# Nanobody side chains against a helical face of DinB

On this face of Bacillus subtilis DinB, charged side chains lie among aliphatic and aromatic ones. A binder has to cover the nonpolar surface while leaving the charges either solvated or paired.

Target sequence: MSDFAFKLYEYNVWANQQIFNRLKELPKEIYHQEIQSVFPSISHVLSHVYLSDLGWIEVFSGKTLSDALALAEQLKEQTEAKEIEEMEDLFLRLSERYILFLQQKEQLNKPLQIQNPSSGIMKTTVSELLPHVVNHGTYHRGNITAMLRQAGYASAPTDYGLYLFMTKTEKA

Starting nanobody (VHH): EVQLVESGGGLVQPGGSLTLSCAASGFTVSTNLMAWYRQAPGKKRELVAGIFRTGGTVYMDSVKGRFTISRDNAKNSVYLQMNSLRAEDTAVYYCARGRGALLLSEAGYDSWGQGTLVTVSS

In silico complex, binder last:
């Protein structure tokens, strides 16, 4: 396995779990509560992240970007309506799919040709795009943090550095 | 309340086979991340194999093709079939349970068994 690619993606899994654990400590209504921000609620942010990650693993597995985008649009409303426990389960299942895919080292360097209807054709690899999945998750966890503060609650820490301290610290 | 009890360890010659069992209570193995770890004398505990709640399996490279993780949901148990054993496989083997998908780090596991010793020696 690529140490960095796996480590980076497992960080993403850990960080999302920190968010879910924090949300389950809060009043249940906070998940769907309307908050004046770039998304109308925390549930919309997590739905967006889930559907984006689903789209990328579909593309890594051979689907077109257009098909992945269409799938996300089809699932958008029902995903936004799910309760936090259902969303956590969806993220868990998706994370397992990613880990199983990434453990096949040949998948990381597999050539991809991705046609974006708006932007043309990109030639790339899974290893080049995987950091986007993680960066996108980090971006939106920042949005969730800000939204929670607007609602009067602290978020959970999700820094990559904290993850490294917790998982790489050894005794001499 | 949560308990994991390993069994099946012992002394075996190189090239031999052994089956480890992990009996779980207080939770359901089919709805959790389950793994086998091992710790050789003087070394850090390391992942050997894991099984996701979806049934997907992951193995460390040195055991791929020789070891198989499986589970029996009716018996609420997890197994490690070890074939073509080598001296380097000598270790205490631990069963572990995690509630998420964080497979590669010990931080992903919140329950551990006491371990069962496997010795591979002539």
């Amino acid at each position: 396995m690529s140490d960095f690619a796996f480590k980076l993606y497992e960080y993403n899994v850990w960080a999302n779990q920190q968010i879910f654990n924090r949300l389950k400590e809060l009043p249940k209504e906070i998940y769907h509560q309307e908050i004046q921000s770039v998304f109308p609620s925390i549930s919309h942010v997590l739905s967006h992240v889930y559907l984006s990650d689903l789209g990328w693993i579909e593309v890594f597995s051979g689907k077109t970007l257009s098909d992945a985008l269409a799938l996300a649009e089809q699932l958008k409303e029902q995903t936004e309506a799910k309760e936090i426990e259902e969303m956590e389960d969806l993220f868990l299942r998706l994370s397992e799919r990613y880990i199983l895919f990434l453990q096949q080292k040949e998948q990381l360097n597999k050539p991809l040709q991705i046609q974006n209807p708006s932007s043309g054709i990109m030639k790339t690899t899974v290893s080049e795009l995987l950091p986007h999945v993680v960066n996108h998750g980090t971006y939106h966890r920042g949005n969730i943090t800000a939204m929670l503060r607007q609602a009067g609650y602290a978020s959970a820490p999700t820094d990559y550095g904290l993850y490294l301290f917790m998982t790489k610290t050894e005794k001499a | 309340e949560v308990q994991l009890v390993e069994s099946g360890g012992g002394l075996v010659q190189p090239g031999g086979s052994l089956t480890l069992s992990c009996a779980a209570s207080g939770f359901t193995v089919s709805t959790n991340l389950m793994a086998w770890y091992r710790q050789a004398p003087g070394k850090k505990r390391e992942l050997v194999a894991g099984i996701f709640r979806t049934g997907g399996t992951v193995y460390m490279d040195s055991v791929k093709g020789r070891f198989t993780i499986s589970r029996d949901n009716a018996k609420n148990s997890v197994y490690l079939q070890m074939n073509s054993l080598r001296a380097e496989d000598t270790a205490v083997y631990y069963c572990a349970r995690g509630r998420g998908a964080l497979l590669l780090s010990e931080a992903g596991y919140d329950s551990w068994g006491q371990g069962t010793l496997v010795t591979v020696s002539s």

All structures and binding outcomes here were computed by a predictive model, and none was measured. Residues are numbered sequentially along each chain, without an antibody numbering scheme. Each design was compared with its parent, the best design up to that point.

## CDR3 and CDR2 around target Glu10 and Gln103

Leu102→Asn in CDR3 ranked level with the parent and was not kept. Leucine had rested against target Glu10 and Trp14, whereas asparagine hydrogen-bonded to the Glu10 backbone and touched Val13 and Trp14. Hydrogen bonds were both gained and lost elsewhere, so the changes may have cancelled.

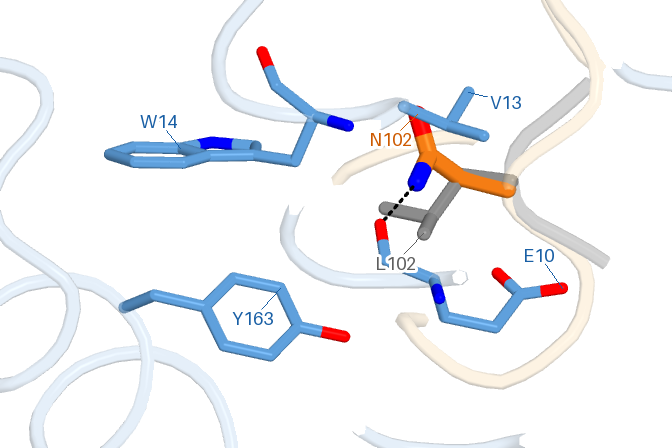
Leu102→Asn is shown with the old side chain in gray, the new in orange, and target Glu10, Val13, Trp14 and Tyr163 in blue. Throughout, dashed lines are the polar contacts of just the one model drawn; a bond that most other predictions lack is treated as absent in the text.

Thr57→His in CDR2 made no appreciable difference by the score, and threonine stayed. Histidine only grazed target Leu100 and Gln103, and the position lost its backbone hydrogen bond to Gln103, which suggests that this bond was dispensable.

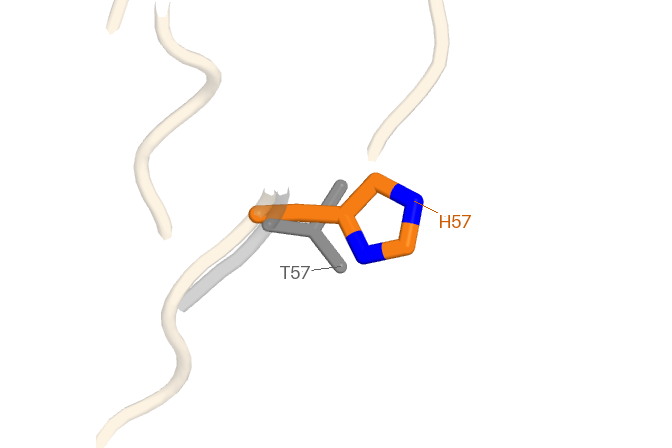
Thr57→His is shown with no target residue near enough to draw.

With Leu102→Tyr + Leu104→Arg, the ranking held steady and the parent remained. Tyrosine lay against target Val13 and Trp14 and bonded to the Trp14 backbone. Arginine kept leucine's contact with target Phe6 and formed salt bridges to Asp3 and Glu10. Losing backbone bonds to Glu10, along with the bridge from binder Arg53 to target Asp89, may have offset those gains.

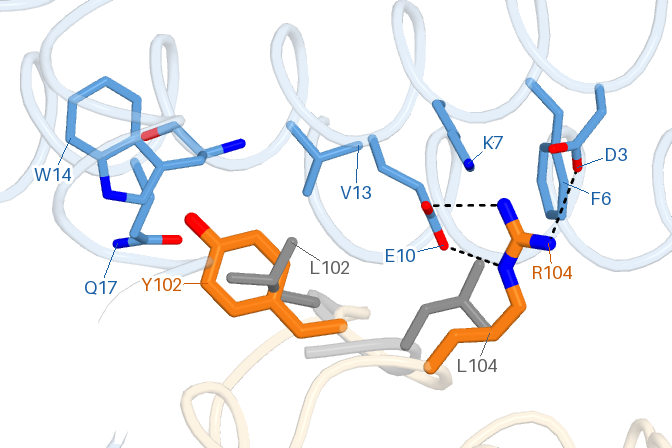
Leu102→Tyr + Leu104→Arg appears among target residues including Asp3, Phe6, Glu10, Val13 and Trp14.

## CDR2 along the target's Glu96 helix

Phe52→Leu was slightly superior by the score and became the parent. The ring had covered target Glu96, Ile99 and Leu100, and leucine gave up only Ile99. Neighbouring binder Arg53 gained a backbone hydrogen bond to Glu96, perhaps because the smaller side chain let the loop settle against the helix.

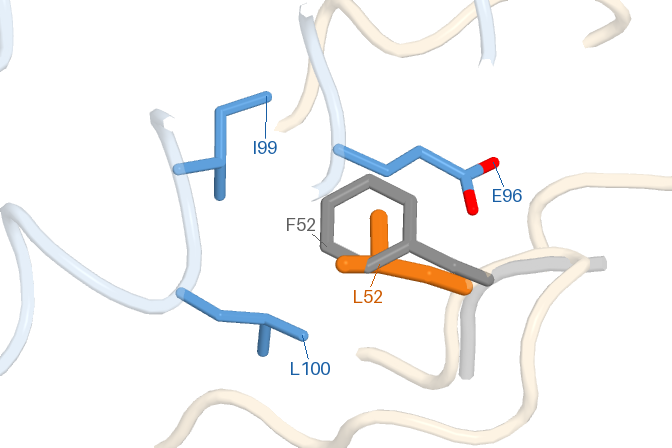
Phe52→Leu is drawn beside target Glu96, Ile99 and Leu100.

The modelled interface deteriorated with Leu52→Val, so leucine stayed. Valine reached target Glu96 but no longer Leu100. Binder Arg53 and Thr54 lost their backbone bonds to Glu96, and the salt bridge to target Asp89 went too. A short, β-branched side chain probably could not support the loop in the same position.

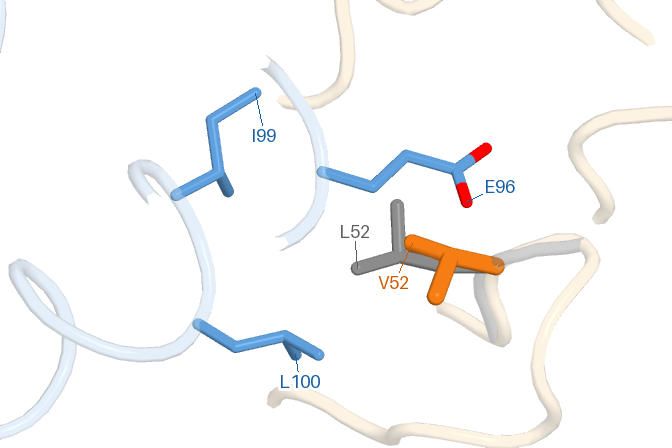
Leu52→Val faces target Glu96, Ile99 and Leu100.

Arg53→Phe was predicted to diminish binding greatly and was dropped. Arginine had paired with target Asp89, lain along Leu92 and made a backbone bond to Glu96. The variant could not be placed reliably on the target, leaving its contacts unknown. Loss of the charge pair is a plausible cause, though only a partial one, since the earlier double swap lost that bridge without a net penalty.

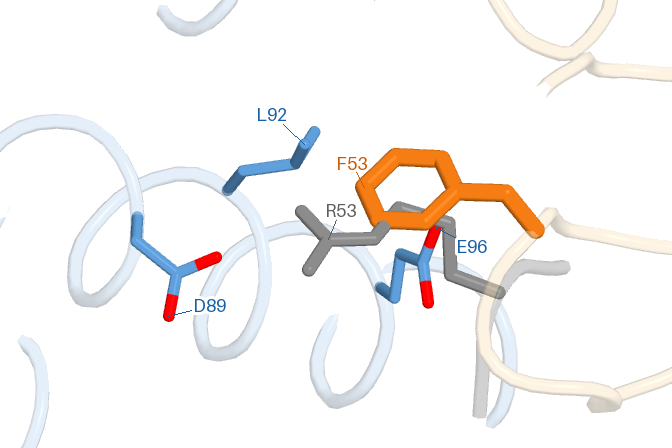
Arg53→Phe is shown near target Asp89, Leu92 and Glu96.

## CDR3 across target Phe6, Trp14 and Thr167

Leu103→Val + Ala107→Gly ranked neither higher nor lower, and the pair was not carried forward. Valine preserved the backbone bond to target Glu10, an interaction that needs no particular side chain. Alanine had only brushed target Thr167, and glycine was similarly marginal beside Met166 and Thr167.

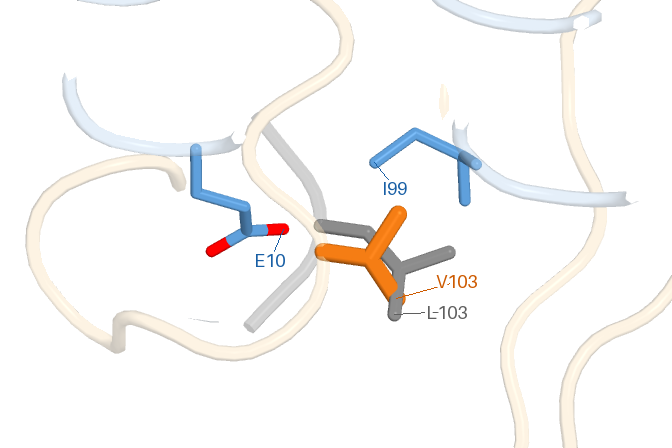
The Leu103→Val swap is shown with target Glu10 and Ile99.

Leu102→His ranked far lower than the parent and was discarded. Leucine had contacted target Glu10 and Trp14, but the histidine design gave no trustworthy bound arrangement. Asparagine had been tolerated here, as had tyrosine in a double swap, so neither polarity nor ring size alone explains the result.

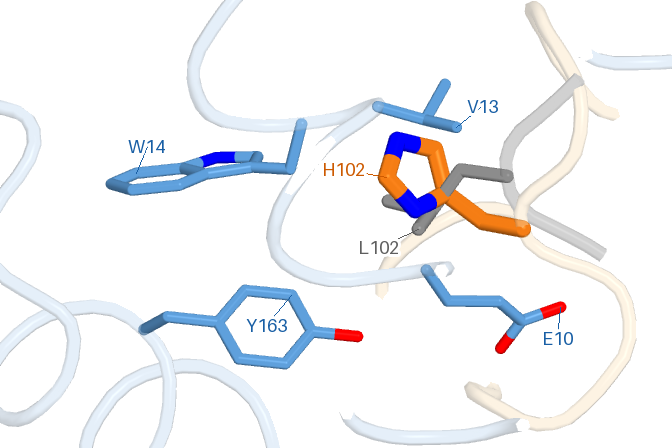
Leu102→His appears with target Glu10, Val13, Trp14 and Tyr163.

Leu104→Tyr was inferior by the score, leaving the parent unchanged. Tyrosine retained the contacts with target Phe6 and Glu10 and added a hydrogen bond to Gln103, but lost Lys7. Binder Leu103 also lost its backbone bond to Glu10, and binder Ser105 its contact with target Thr167. Accommodating the ring may have displaced both neighbours.

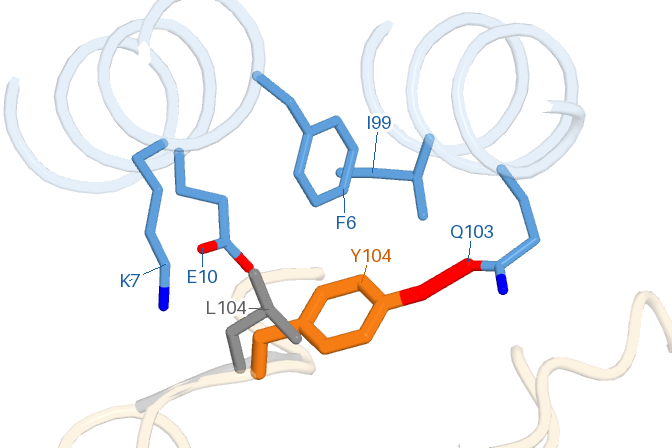
Leu104→Tyr is drawn among target Phe6, Lys7, Glu10, Ile99 and Gln103.

Gly108→Phe was predicted to boost binding, and this design became the parent. Glycine had made no persistent contact, whereas phenylalanine lay against target Trp14, Tyr163 and Thr167. Binder Leu102 also picked up target Val13. The ring probably helped by covering an aromatic patch that glycine could not reach, without sacrificing existing contacts.

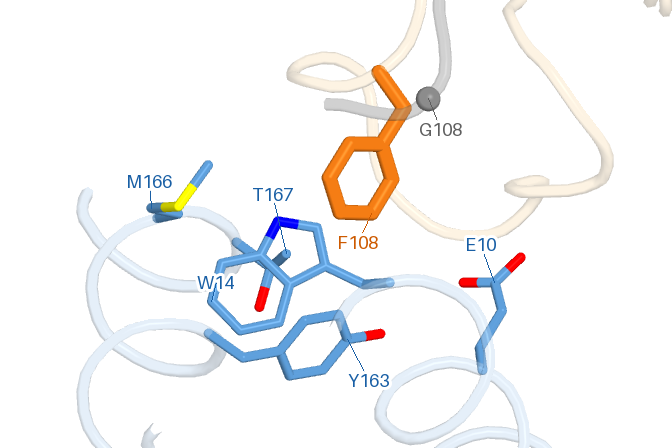
Gly108→Phe is shown with target Glu10, Trp14, Tyr163, Met166 and Thr167.

On this parent, Leu103→Val alone left the ranking essentially unchanged and was not retained. The backbone bond to target Glu10 persisted while the side chain exchanged target Phe6 for Ile99, apparently an even trade of nonpolar contacts.

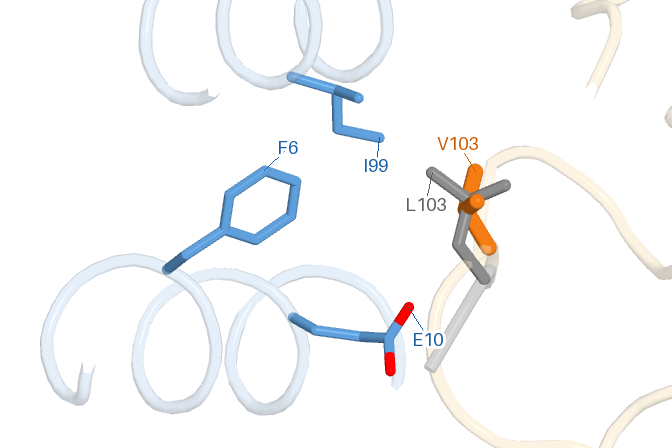
Leu103→Val sits beside target Phe6, Glu10 and Ile99.

Leu102→Val was comparable to the parent by the score, so leucine remained. Both side chains touched target Glu10, Val13 and Trp14, suggesting that the shorter one covered this surface adequately.

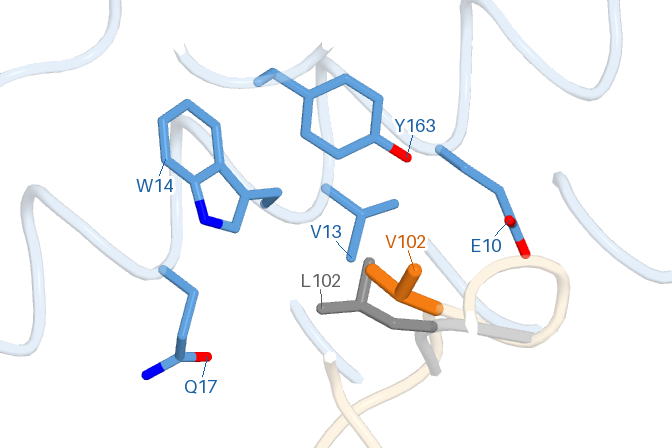
Leu102→Val is drawn with target Glu10, Val13, Trp14, Gln17 and Tyr163.

With Arg99→Gln + Leu103→Val, the modelled interface improved slightly, and both swaps were carried forward. Neither residue at binder position 99 held a lasting contact. Valine, like leucine, touched target Phe6 and made the backbone bond to Glu10. Because valine alone had been neutral on the same parent, the gain may reflect glutamine or the combination, but the contacts do not explain it.

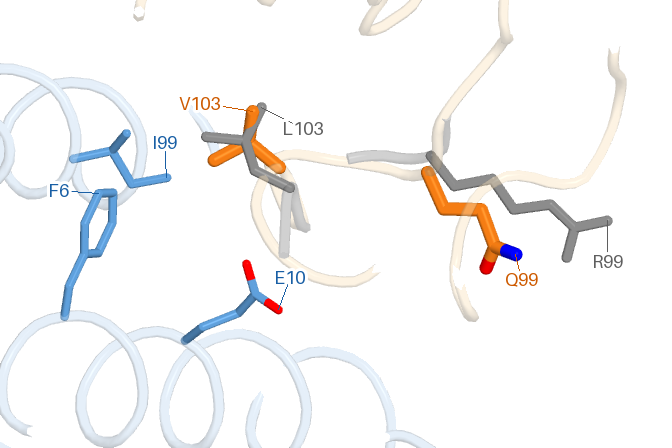
Arg99→Gln + Leu103→Val is shown with target Phe6, Glu10 and Ile99.

## CDR2 beside target Gln103

Val58→Tyr ranked slightly lower and was not adopted. Tyrosine kept valine's contact with target Gln103 and also reached Phe6, while binder Lys64 gained a hydrogen bond to the Gln103 backbone. These added contacts give no clear reason for the small decline.

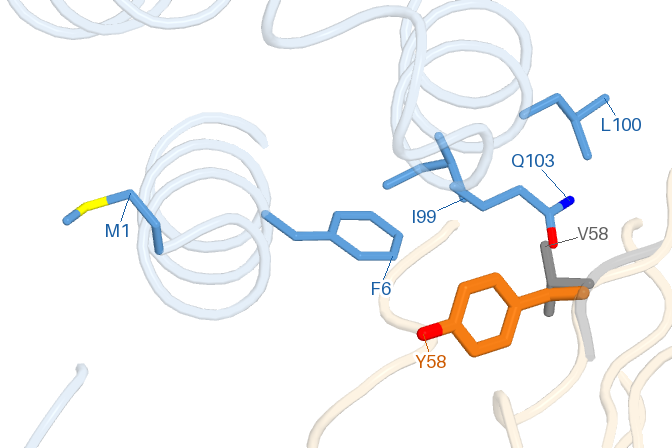
Val58→Tyr appears among target Met1, Phe6, Ile99, Leu100 and Gln103.

## The whole interface

The best design carried Phe52→Leu + Arg99→Gln + Leu103→Val + Gly108→Phe. It ranked far higher than the start, and its interface was predicted with moderate confidence.

Final sequence: EVQLVESGGGLVQPGGSLTLSCAASGFTVSTNLMAWYRQAPGKKRELVAGILRTGGTVYMDSVKGRFTISRDNAKNSVYLQMNSLRAEDTAVYYCARGQGALVLSEAFYDSWGQGTLVTVSS

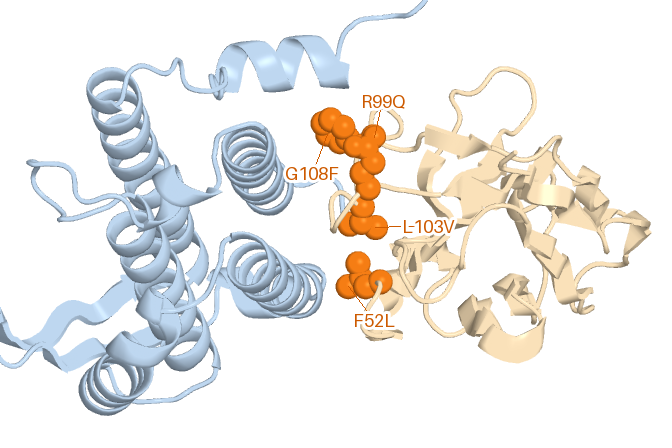
The final complex is shown with the target in pale blue, the binder in pale orange and the side chains that differ from the start as orange spheres.

In CDR2, the predictions favored leucine at 52 against target Glu96 and Leu100, and arginine at 53 against Asp89 and Leu92. Binder Thr54 hydrogen-bonded to target Glu96, binder residues 57 to 59 held target Gln103, and framework Asp61 paired with target Lys105.

In CDR3, they favored phenylalanine at 108 over target Trp14, Tyr163 and Thr167, the clearest single gain. Leucine or valine served at 102 and 103, and leucine suited 104, with the backbone of binder residues 103 to 105 bonding to target Glu10.

The predictions argued most strongly against phenylalanine at binder position 53 and histidine at 102, plainly against valine at 52 and tyrosine at 104, and mildly against tyrosine at 58. Overall, they favored adding an aromatic ring where the target's aromatic surface lay uncovered, while preserving the backbone hydrogen bonds to Glu10 and Glu96.